Substitutions in a minibinder against the Actinobacillus UPF0125 protein AM305_10801

A proline, set in a loop between two strands, marks one edge of the site studied here on the UPF0125 protein AM305_10801 from Actinobacillus. The binder is a 64-residue design with three helices. All structures and effects described are computed predictions, with no experimental confirmation.

The target sequence, which may be one domain of the protein, is: MSEKIIVEVAYAYPNRFFLKKIELDESTSIQNVILKSGILEKYTEIDLRENKIGIFSRPAKLTDMVEHGDRIEIYRPLLADPKEIRRKRAAEQAAKEK

The starting binder sequence is: SKELEEYLEDLRNILRKELRGLPLDQARVIFNGYVVNFFEDNGDSPEIRKRMEDVFEDVIKELQ

Computed backbone of the complex, before any changes:
């Protein structure tokens, strides 16, 4: 028998935090781990088609298979996105320089 | 680059507001969302990841 796989599911806002360890008999998809965690029943605002997903700050897909020690991180939507602000500012400046 | 420096300063100000009073593990997951967002359209860069990590650590120290 293979050793058990232990992974975590995490979701954080300034006013809410979920962190749970999930024990698995074998590797499975990120989506299945999220479903098994109960997080979607607890936080109905989570929509896996909209919320970004990652493993330790690296982007991940719902179909990716987990490994022992992974932390699946569901990220909140960013209302103030510094990257978007910078991109818009750069595009506006480039248009002016024509 | 000037654009990166401006991004990092904006990130620092955002984290000062959002991470106040939070346990480190909660703060880490919030910060990781900004990291994923940054590299969504860019290639990964260990140097930039280090810069972002330094910002996070500075803010955590400041908010102690």
């Amino acid at each position: 028998m293979s050793e058990k796989i232990i992974v975590e599911v995490a979701y954080a806002y300034p006013n809410r935090f979920f962190l749970k360890k999930i024990e698995l008999d074998e590797s499975t998809s990120i989506q299945n781990v999220i479903l098994k965690s109960g997080i979607l029943e607890k936080y109905t605002e989570i929509d896996l088609r909209e919320n970004k997903i990652g493993i330790f700050s690296r982007p991940a897909k719902l179909t990716d298979m987990v490994e022992h020690g992974d932390r699946i991180e569901i990220y909140r939507p960013l209302l103030a996105d510094p990257k978007e602000i910078r991109r818009k500012r750069a595009a506006e400046q480039a248009a002016k320089e024509k | 680059s000037k654009e990166l420096e401006e991004y990092l300063e904006d990130l620092r100000n955002i984290l000062r507001k959002e991470l106040r009073g939070l346990p480190l593990d909660q703060a880490r997951v919030i910060f990781n969302g900004y990291v994923v967002n940054f590299f969504e359209d860019n290639g990964d860069s260990p140097e930039i990841r280090k810069r972002m990590e330094d910002v996070f650590e500075d803010v955590i120290k400041e908010l102690q």

The binder's second helix runs from that proline, target Pro14, across a strand surface bearing Ala10, Ala12 and Glu73, toward target Lys52 and Pro59. Its first helix faces target Arg76 and Arg86. Each mutant carries one substitution and is compared with the baseline, the best design up to that point.

Mutant 1. The substitution is glutamate 40 to tryptophan, in the binder's second helix, where the glutamate rests against target Lys52 and forms a salt bridge with it. The mutant scores level with the baseline and is not kept. The indole lies against target Lys52 and Pro59, and binder Val36 also comes into contact with that lysine. The added nonpolar contact may roughly offset the lost charge pair.

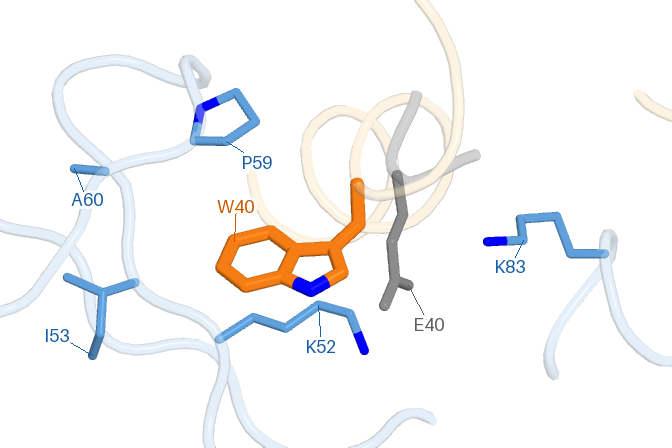
Glutamate 40 to tryptophan near target Lys52 and Pro59, with the old side chain in gray, the new one in orange and target residues in blue. Only one of the repeated predictions is pictured each time, with dashes for its possible hydrogen bonds; the text counts only contacts that most of the models share.

Mutant 2. Isoleucine 30 to phenylalanine alters a second-helix residue that sits against target Ala12, Tyr13 and Pro14. This change is expected to hurt. The ring keeps those neighbors and reaches target Arg76, but binder Leu22 leaves Pro14, binder Gln26 loses its hydrogen bond to that proline's backbone, and binder Asp44 loses its salt bridge with target Arg58. The larger side chain probably pushes its neighbors out of position.

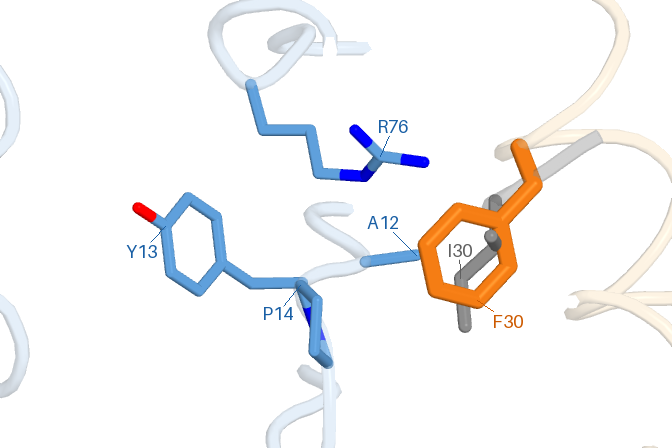
Isoleucine 30 to phenylalanine, with target Ala12, Tyr13, Pro14 and Arg76.

Mutant 3. Asparagine 42 to valine falls late in the second helix, at a residue with no persistent contact with the target. The predicted effect is neutral, and the asparagine stays. Valine also remains clear of the target. Binder Tyr34 gains a hydrogen bond to the backbone of target Ala80, without evident benefit.

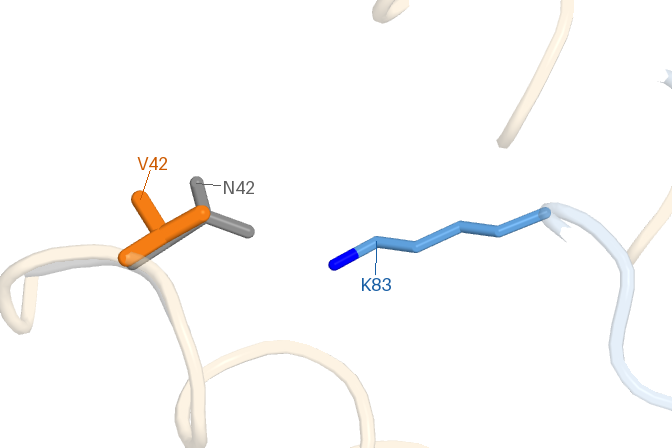
Asparagine 42 to valine, with target Lys83.

Mutant 4. Glutamate 40 to leucine again replaces the binder's salt-bridge partner for target Lys52. The mutant scores above the baseline and takes its place, so Leu40 is carried forward. Leucine lies against target Lys52 and Pro59, whose carbon chain and ring can offer a small nonpolar surface. Tryptophan reaches the same residues with no gain, so touching Pro59 is not sufficient. A compact aliphatic group may simply fit this surface better than a broad, rigid ring.

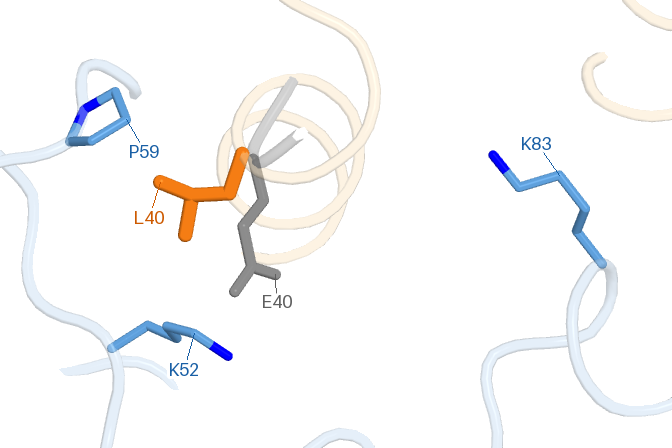
Glutamate 40 to leucine, with target Lys52, Pro59 and Lys83.

Mutant 5. Asparagine 37 to glutamine lengthens a second-helix side chain that, in the current baseline, touches target Leu78. The two designs score alike, and the substitution is dropped. Glutamine makes the same contact, suggesting that the extra methylene is tolerated but finds nothing useful to reach.

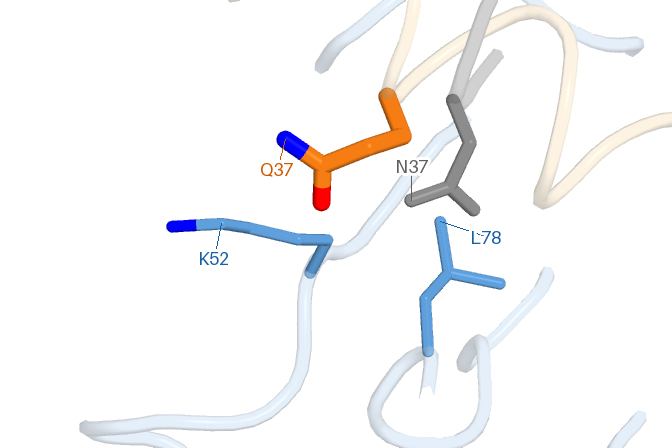
Asparagine 37 to glutamine, with target Lys52 and Leu78.

Mutant 6. Glutamine 26 to aspartate affects an early residue of the second helix, which hydrogen bonds to the backbone of target Tyr13 and Pro14 and leans on target Phe17. The result scores below the baseline. Aspartate retains only the Phe17 contact. Binder Glu18 and Leu22 come away from Pro14, and binder Asp10 loses its salt bridge with target Arg86. A shorter side chain that cannot donate hydrogen bonds probably fails to hold the target loop.

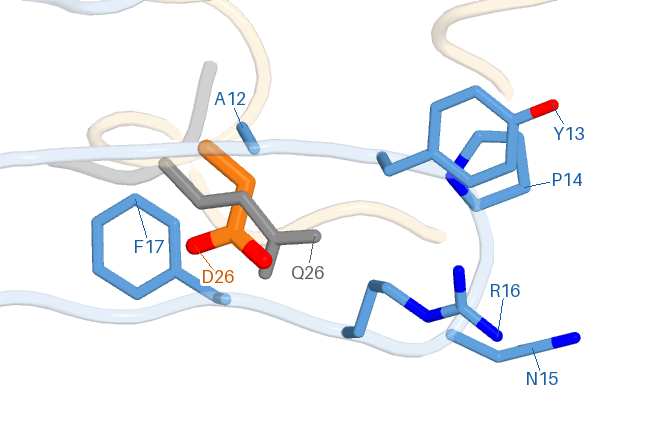
Glutamine 26 to aspartate, beside the target segment from Ala12 to Phe17.

Mutant 7. Lysine 61 to arginine exchanges basic residues in the binder's third helix, at a position away from the interface. No appreciable change is predicted, and the lysine is retained. Arginine is likewise out of the target's reach and preserves the charge, which is consistent with the result.

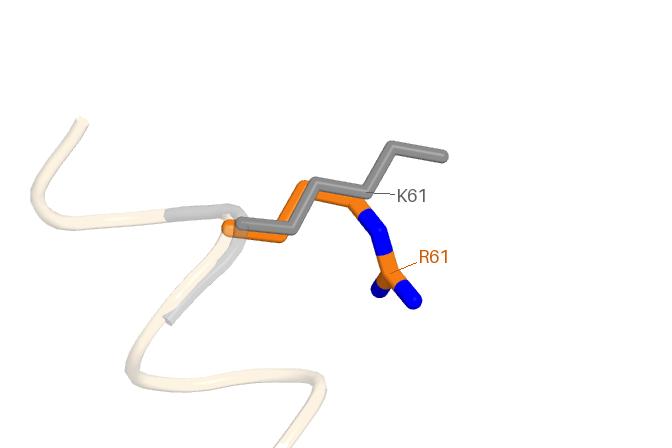
Lysine 61 to arginine, with no target residue near enough to be drawn.

Mutant 8. Glutamate 18 to lysine reverses a charge in the first helix, where the glutamate touches target Pro14 and pairs with target Arg76. The reversal is expected to hurt. Lysine places a positive charge near Arg76 and no longer touches Pro14. The hydrogen bond from binder Tyr34 to Arg76 disappears, as does the salt bridge from binder Asp10 to target Arg86. Losing the attraction to Arg76 is a likely cause, and repulsion may add to it.

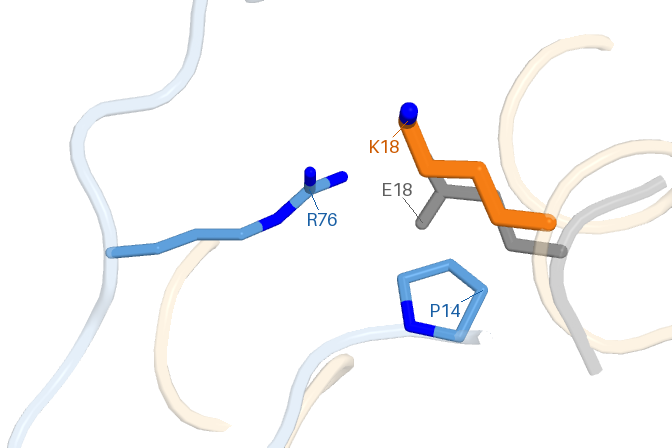
Glutamate 18 to lysine, with target Pro14 and Arg76.

Mutant 9. Glutamate 18 to leucine puts an uncharged side chain in place of the same partner of target Pro14 and Arg76. This mutant also scores below the baseline. Leucine keeps the proline contact, but the salt bridge is gone, and binder Tyr34 bonds to the backbone of target Ala80 instead of Arg76. Since leucine brings no repulsion, the two variants together point to the missing carboxylate, which may also position Arg76 for the tyrosine.

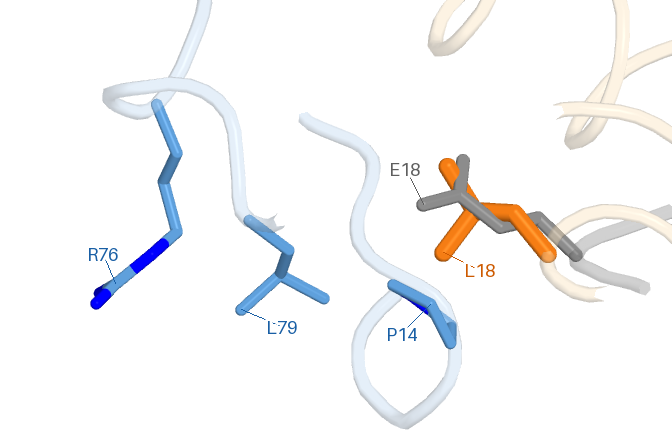
Glutamate 18 to leucine, with target Pro14, Arg76 and Leu79.

Mutant 10. Valine 29 to tryptophan enlarges a second-helix residue seated on target Ala10 and Ala12. The mutant scores far below the baseline. Tryptophan touches both alanines and extends to target Phe17, Leu19 and Arg71. However, binder Asp25 leaves Phe17, binder Glu18 leaves Pro14, and binder Gln26 loses its bond to the Tyr13 backbone. The small alanines presumably let the helix approach closely, and an indole wedges it away despite having more neighbors.

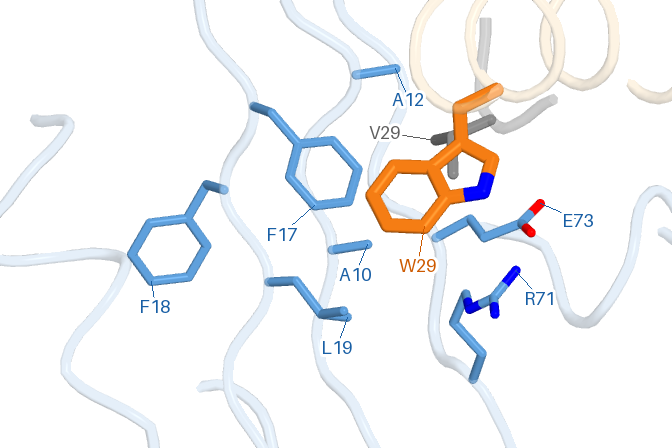
Valine 29 to tryptophan, with target Ala10, Ala12, Phe17, Leu19 and Arg71.

Mutant 11. Glutamate 9 to alanine trims a first-helix residue that does not consistently meet the target. The mutant is on a par with the baseline and is set aside. Alanine makes no contact either, so this particular negative charge appears dispensable.

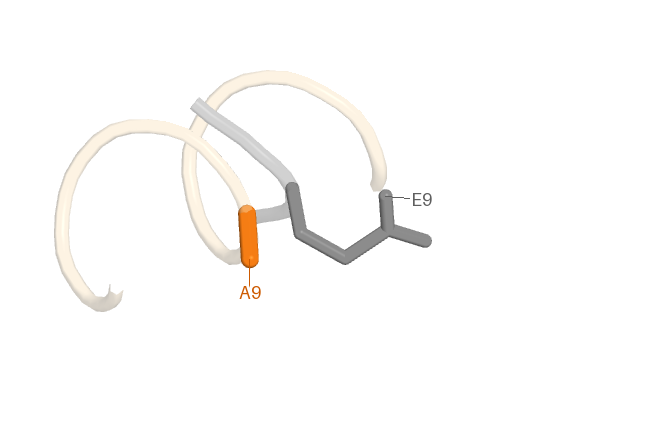
Glutamate 9 to alanine, shown without target residues because none lies close.

Mutant 12. Glutamine 26 to glutamate keeps the length of the binder side chain that bonds to the backbone of target Tyr13 and Pro14, but makes it acidic. The substitution is expected to hurt. As with aspartate, the contact with target Phe17 survives while the backbone bonds vanish, and binder Glu18 and Leu22 withdraw from Pro14. Restoring the length does not restore the bonds, which implicates the amide's ability to donate hydrogen bonds to backbone carbonyls.

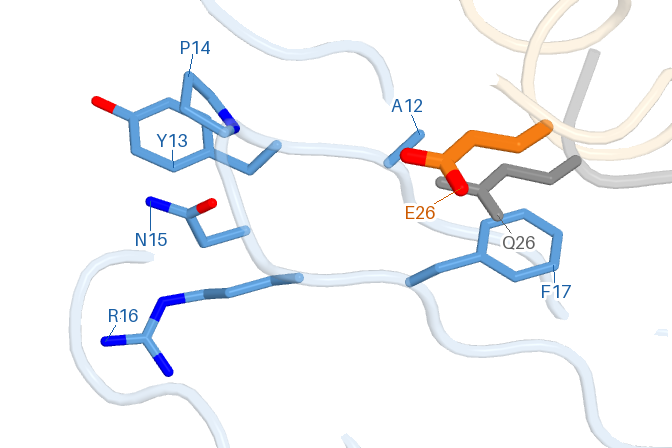
Glutamine 26 to glutamate, with target Tyr13, Pro14, Phe17 and their neighbors.

Mutant 13. Aspartate 25 to histidine changes a residue near the start of the second helix that rests against target Phe17. The mutant falls far below the baseline. Histidine still touches Phe17, while binder Glu18 loses target Pro14 and binder Tyr34 shifts from target Arg76 toward Ala80 and Pro82. The local contacts do not explain so large an effect. Added bulk or the loss of negative charge could contribute, as aspartate often stabilizes the beginning of a helix.

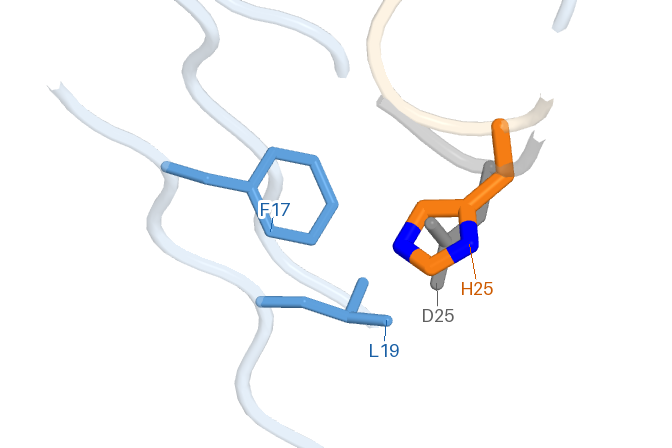
Aspartate 25 to histidine, with target Phe17 and Leu19.

Mutant 14. Glycine 33 to alanine adds a methyl group midway along the second helix, where the glycine only grazes target Tyr75 and Leu78. The mutant scores below the baseline. Alanine presses against Tyr75, but binder Glu18 and Tyr34 both lose their bonds to target Arg76, and binder Asp10 loses its pairing with target Arg86. Although alanine generally suits a helix better than glycine, even a methyl seems to displace the binder at this close approach.

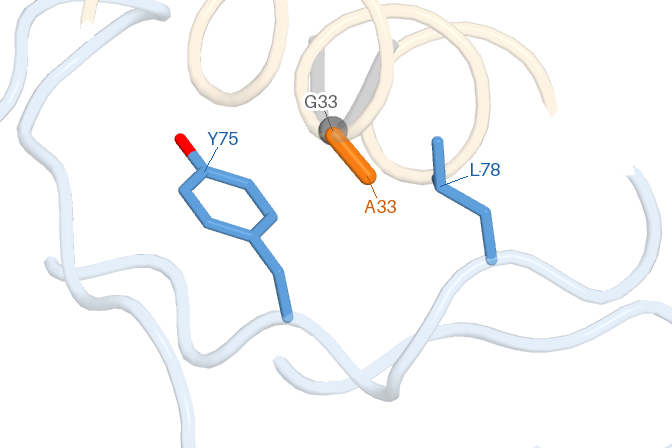
Glycine 33 to alanine, with target Tyr75 and Leu78.

Mutant 15. Glutamine 26 to leucine places a nonpolar group where the binder's amide meets the backbone of target Tyr13 and Pro14. It is expected to hurt. Leucine lies against target Ala12 and Phe17 but cannot form the hydrogen bonds, and binder Glu18 and Leu22 again part from Pro14. Acidic and nonpolar replacements thus share the same losses, making the missing amide the simplest explanation.

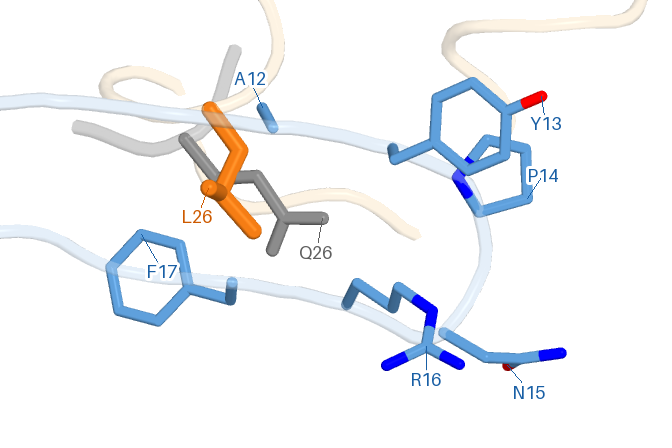
Glutamine 26 to leucine, with target Ala12, Tyr13, Pro14 and Phe17.

Mutant 16. Phenylalanine 39 to methionine replaces a second-helix residue that has no lasting contact with the target. The mutant scores above the baseline, and Met39 is carried forward together with Leu40. Methionine makes no lasting contact either, so the interface does not account for the gain. A more flexible side chain might adjust the packing among the binder's own helices, though this is conjecture.

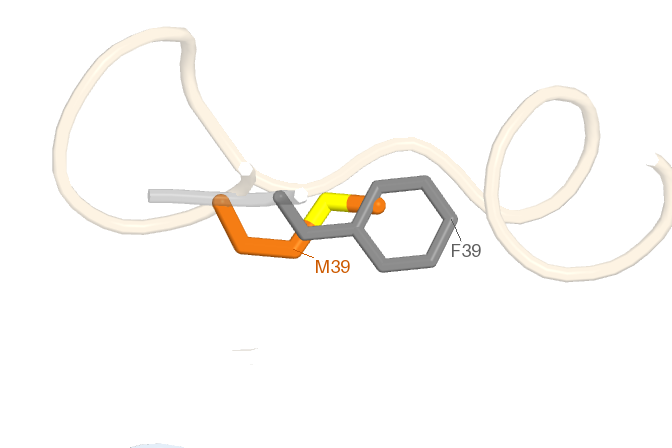
Phenylalanine 39 to methionine, with no target residue within drawing distance.

Mutant 17. Tyrosine 34 to arginine concerns a second-helix residue that hydrogen bonds to target Arg76 and lies against target Leu78. The mutant scores below the new baseline. Arginine forms a salt bridge with target Glu84, but gives up both of the tyrosine's interactions and brings a positive charge near Arg76. Binder Glu6 also loses its salt bridge with target Arg86. The new pair apparently cannot compensate for the lost contacts and the repulsion.

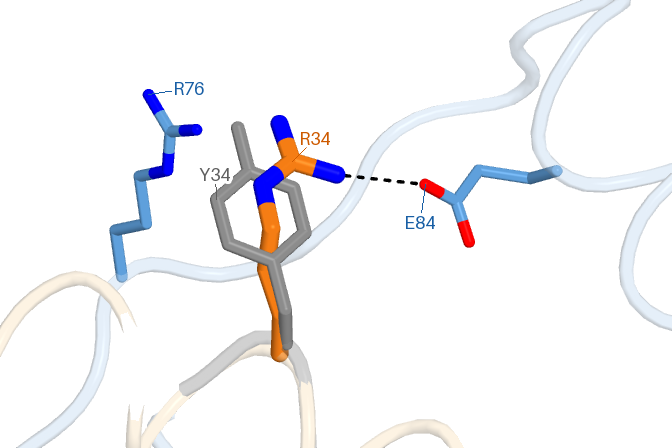
Tyrosine 34 to arginine, with the old binder laid onto the new pose and target Arg76 and Glu84 drawn.

Mutant 18. Leucine 22 to phenylalanine lies in the loop between the binder's first two helices, where the leucine nestles against target Pro14. The substitution is expected to hurt considerably. The ring merely brushes target Tyr13, Pro14 and Asn15. Binder Glu18 loses Pro14, binder Asp25 loses target Phe17, and binder Gln26 loses its bond to the Tyr13 backbone. The rigid ring probably cannot take the leucine's place and loosens this whole corner.

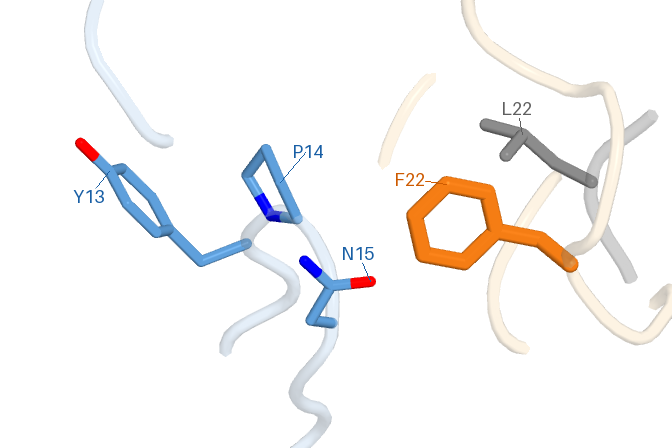
Leucine 22 to phenylalanine, with target Tyr13, Pro14 and Asn15.

The best design is mutant 16, which combines glutamate 40 to leucine with phenylalanine 39 to methionine. It scores far above the starting binder, and its interface is predicted with confidence.

Its sequence is: SKELEEYLEDLRNILRKELRGLPLDQARVIFNGYVVNFMLDNGDSPEIRKRMEDVFEDVIKELQ

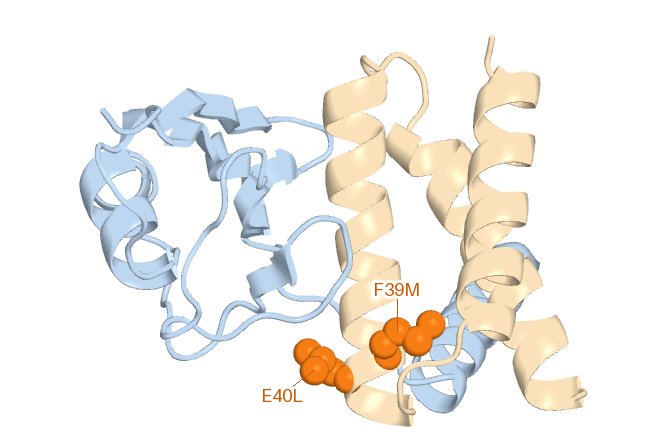
The whole final complex, with the target in pale blue, the binder in pale orange and the side chains that differ from the start as orange spheres.

The predictions favor a binder that fits closely around target Pro14, with a hydrogen-bonding amide at binder position 26 and aliphatic side chains at 22 and 30. They favor a small valine at 29 over the target's alanines and a glycine at 33 opposite target Tyr75. Target Arg76 is best served by an acid at 18 and a tyrosine at 34. Leucine at 40 suits target Lys52 and Pro59, while aspartate at 25 and methionine at 39 are preferred for less clear reasons.

Other contacts in the final model are untested by substitution. Binder Asn32 bonds to target Glu73, binder Val35, Val36 and Arg49 gather around target Ser57, and binder Glu6 and Asp10 pair with target Arg86 and Arg89, respectively. The changes to avoid, according to the predictions, are added bulk at binder positions 22, 25, 29, 30 and 33, loss of the amide at 26, and removal of the acid or addition of positive charge beside target Arg76.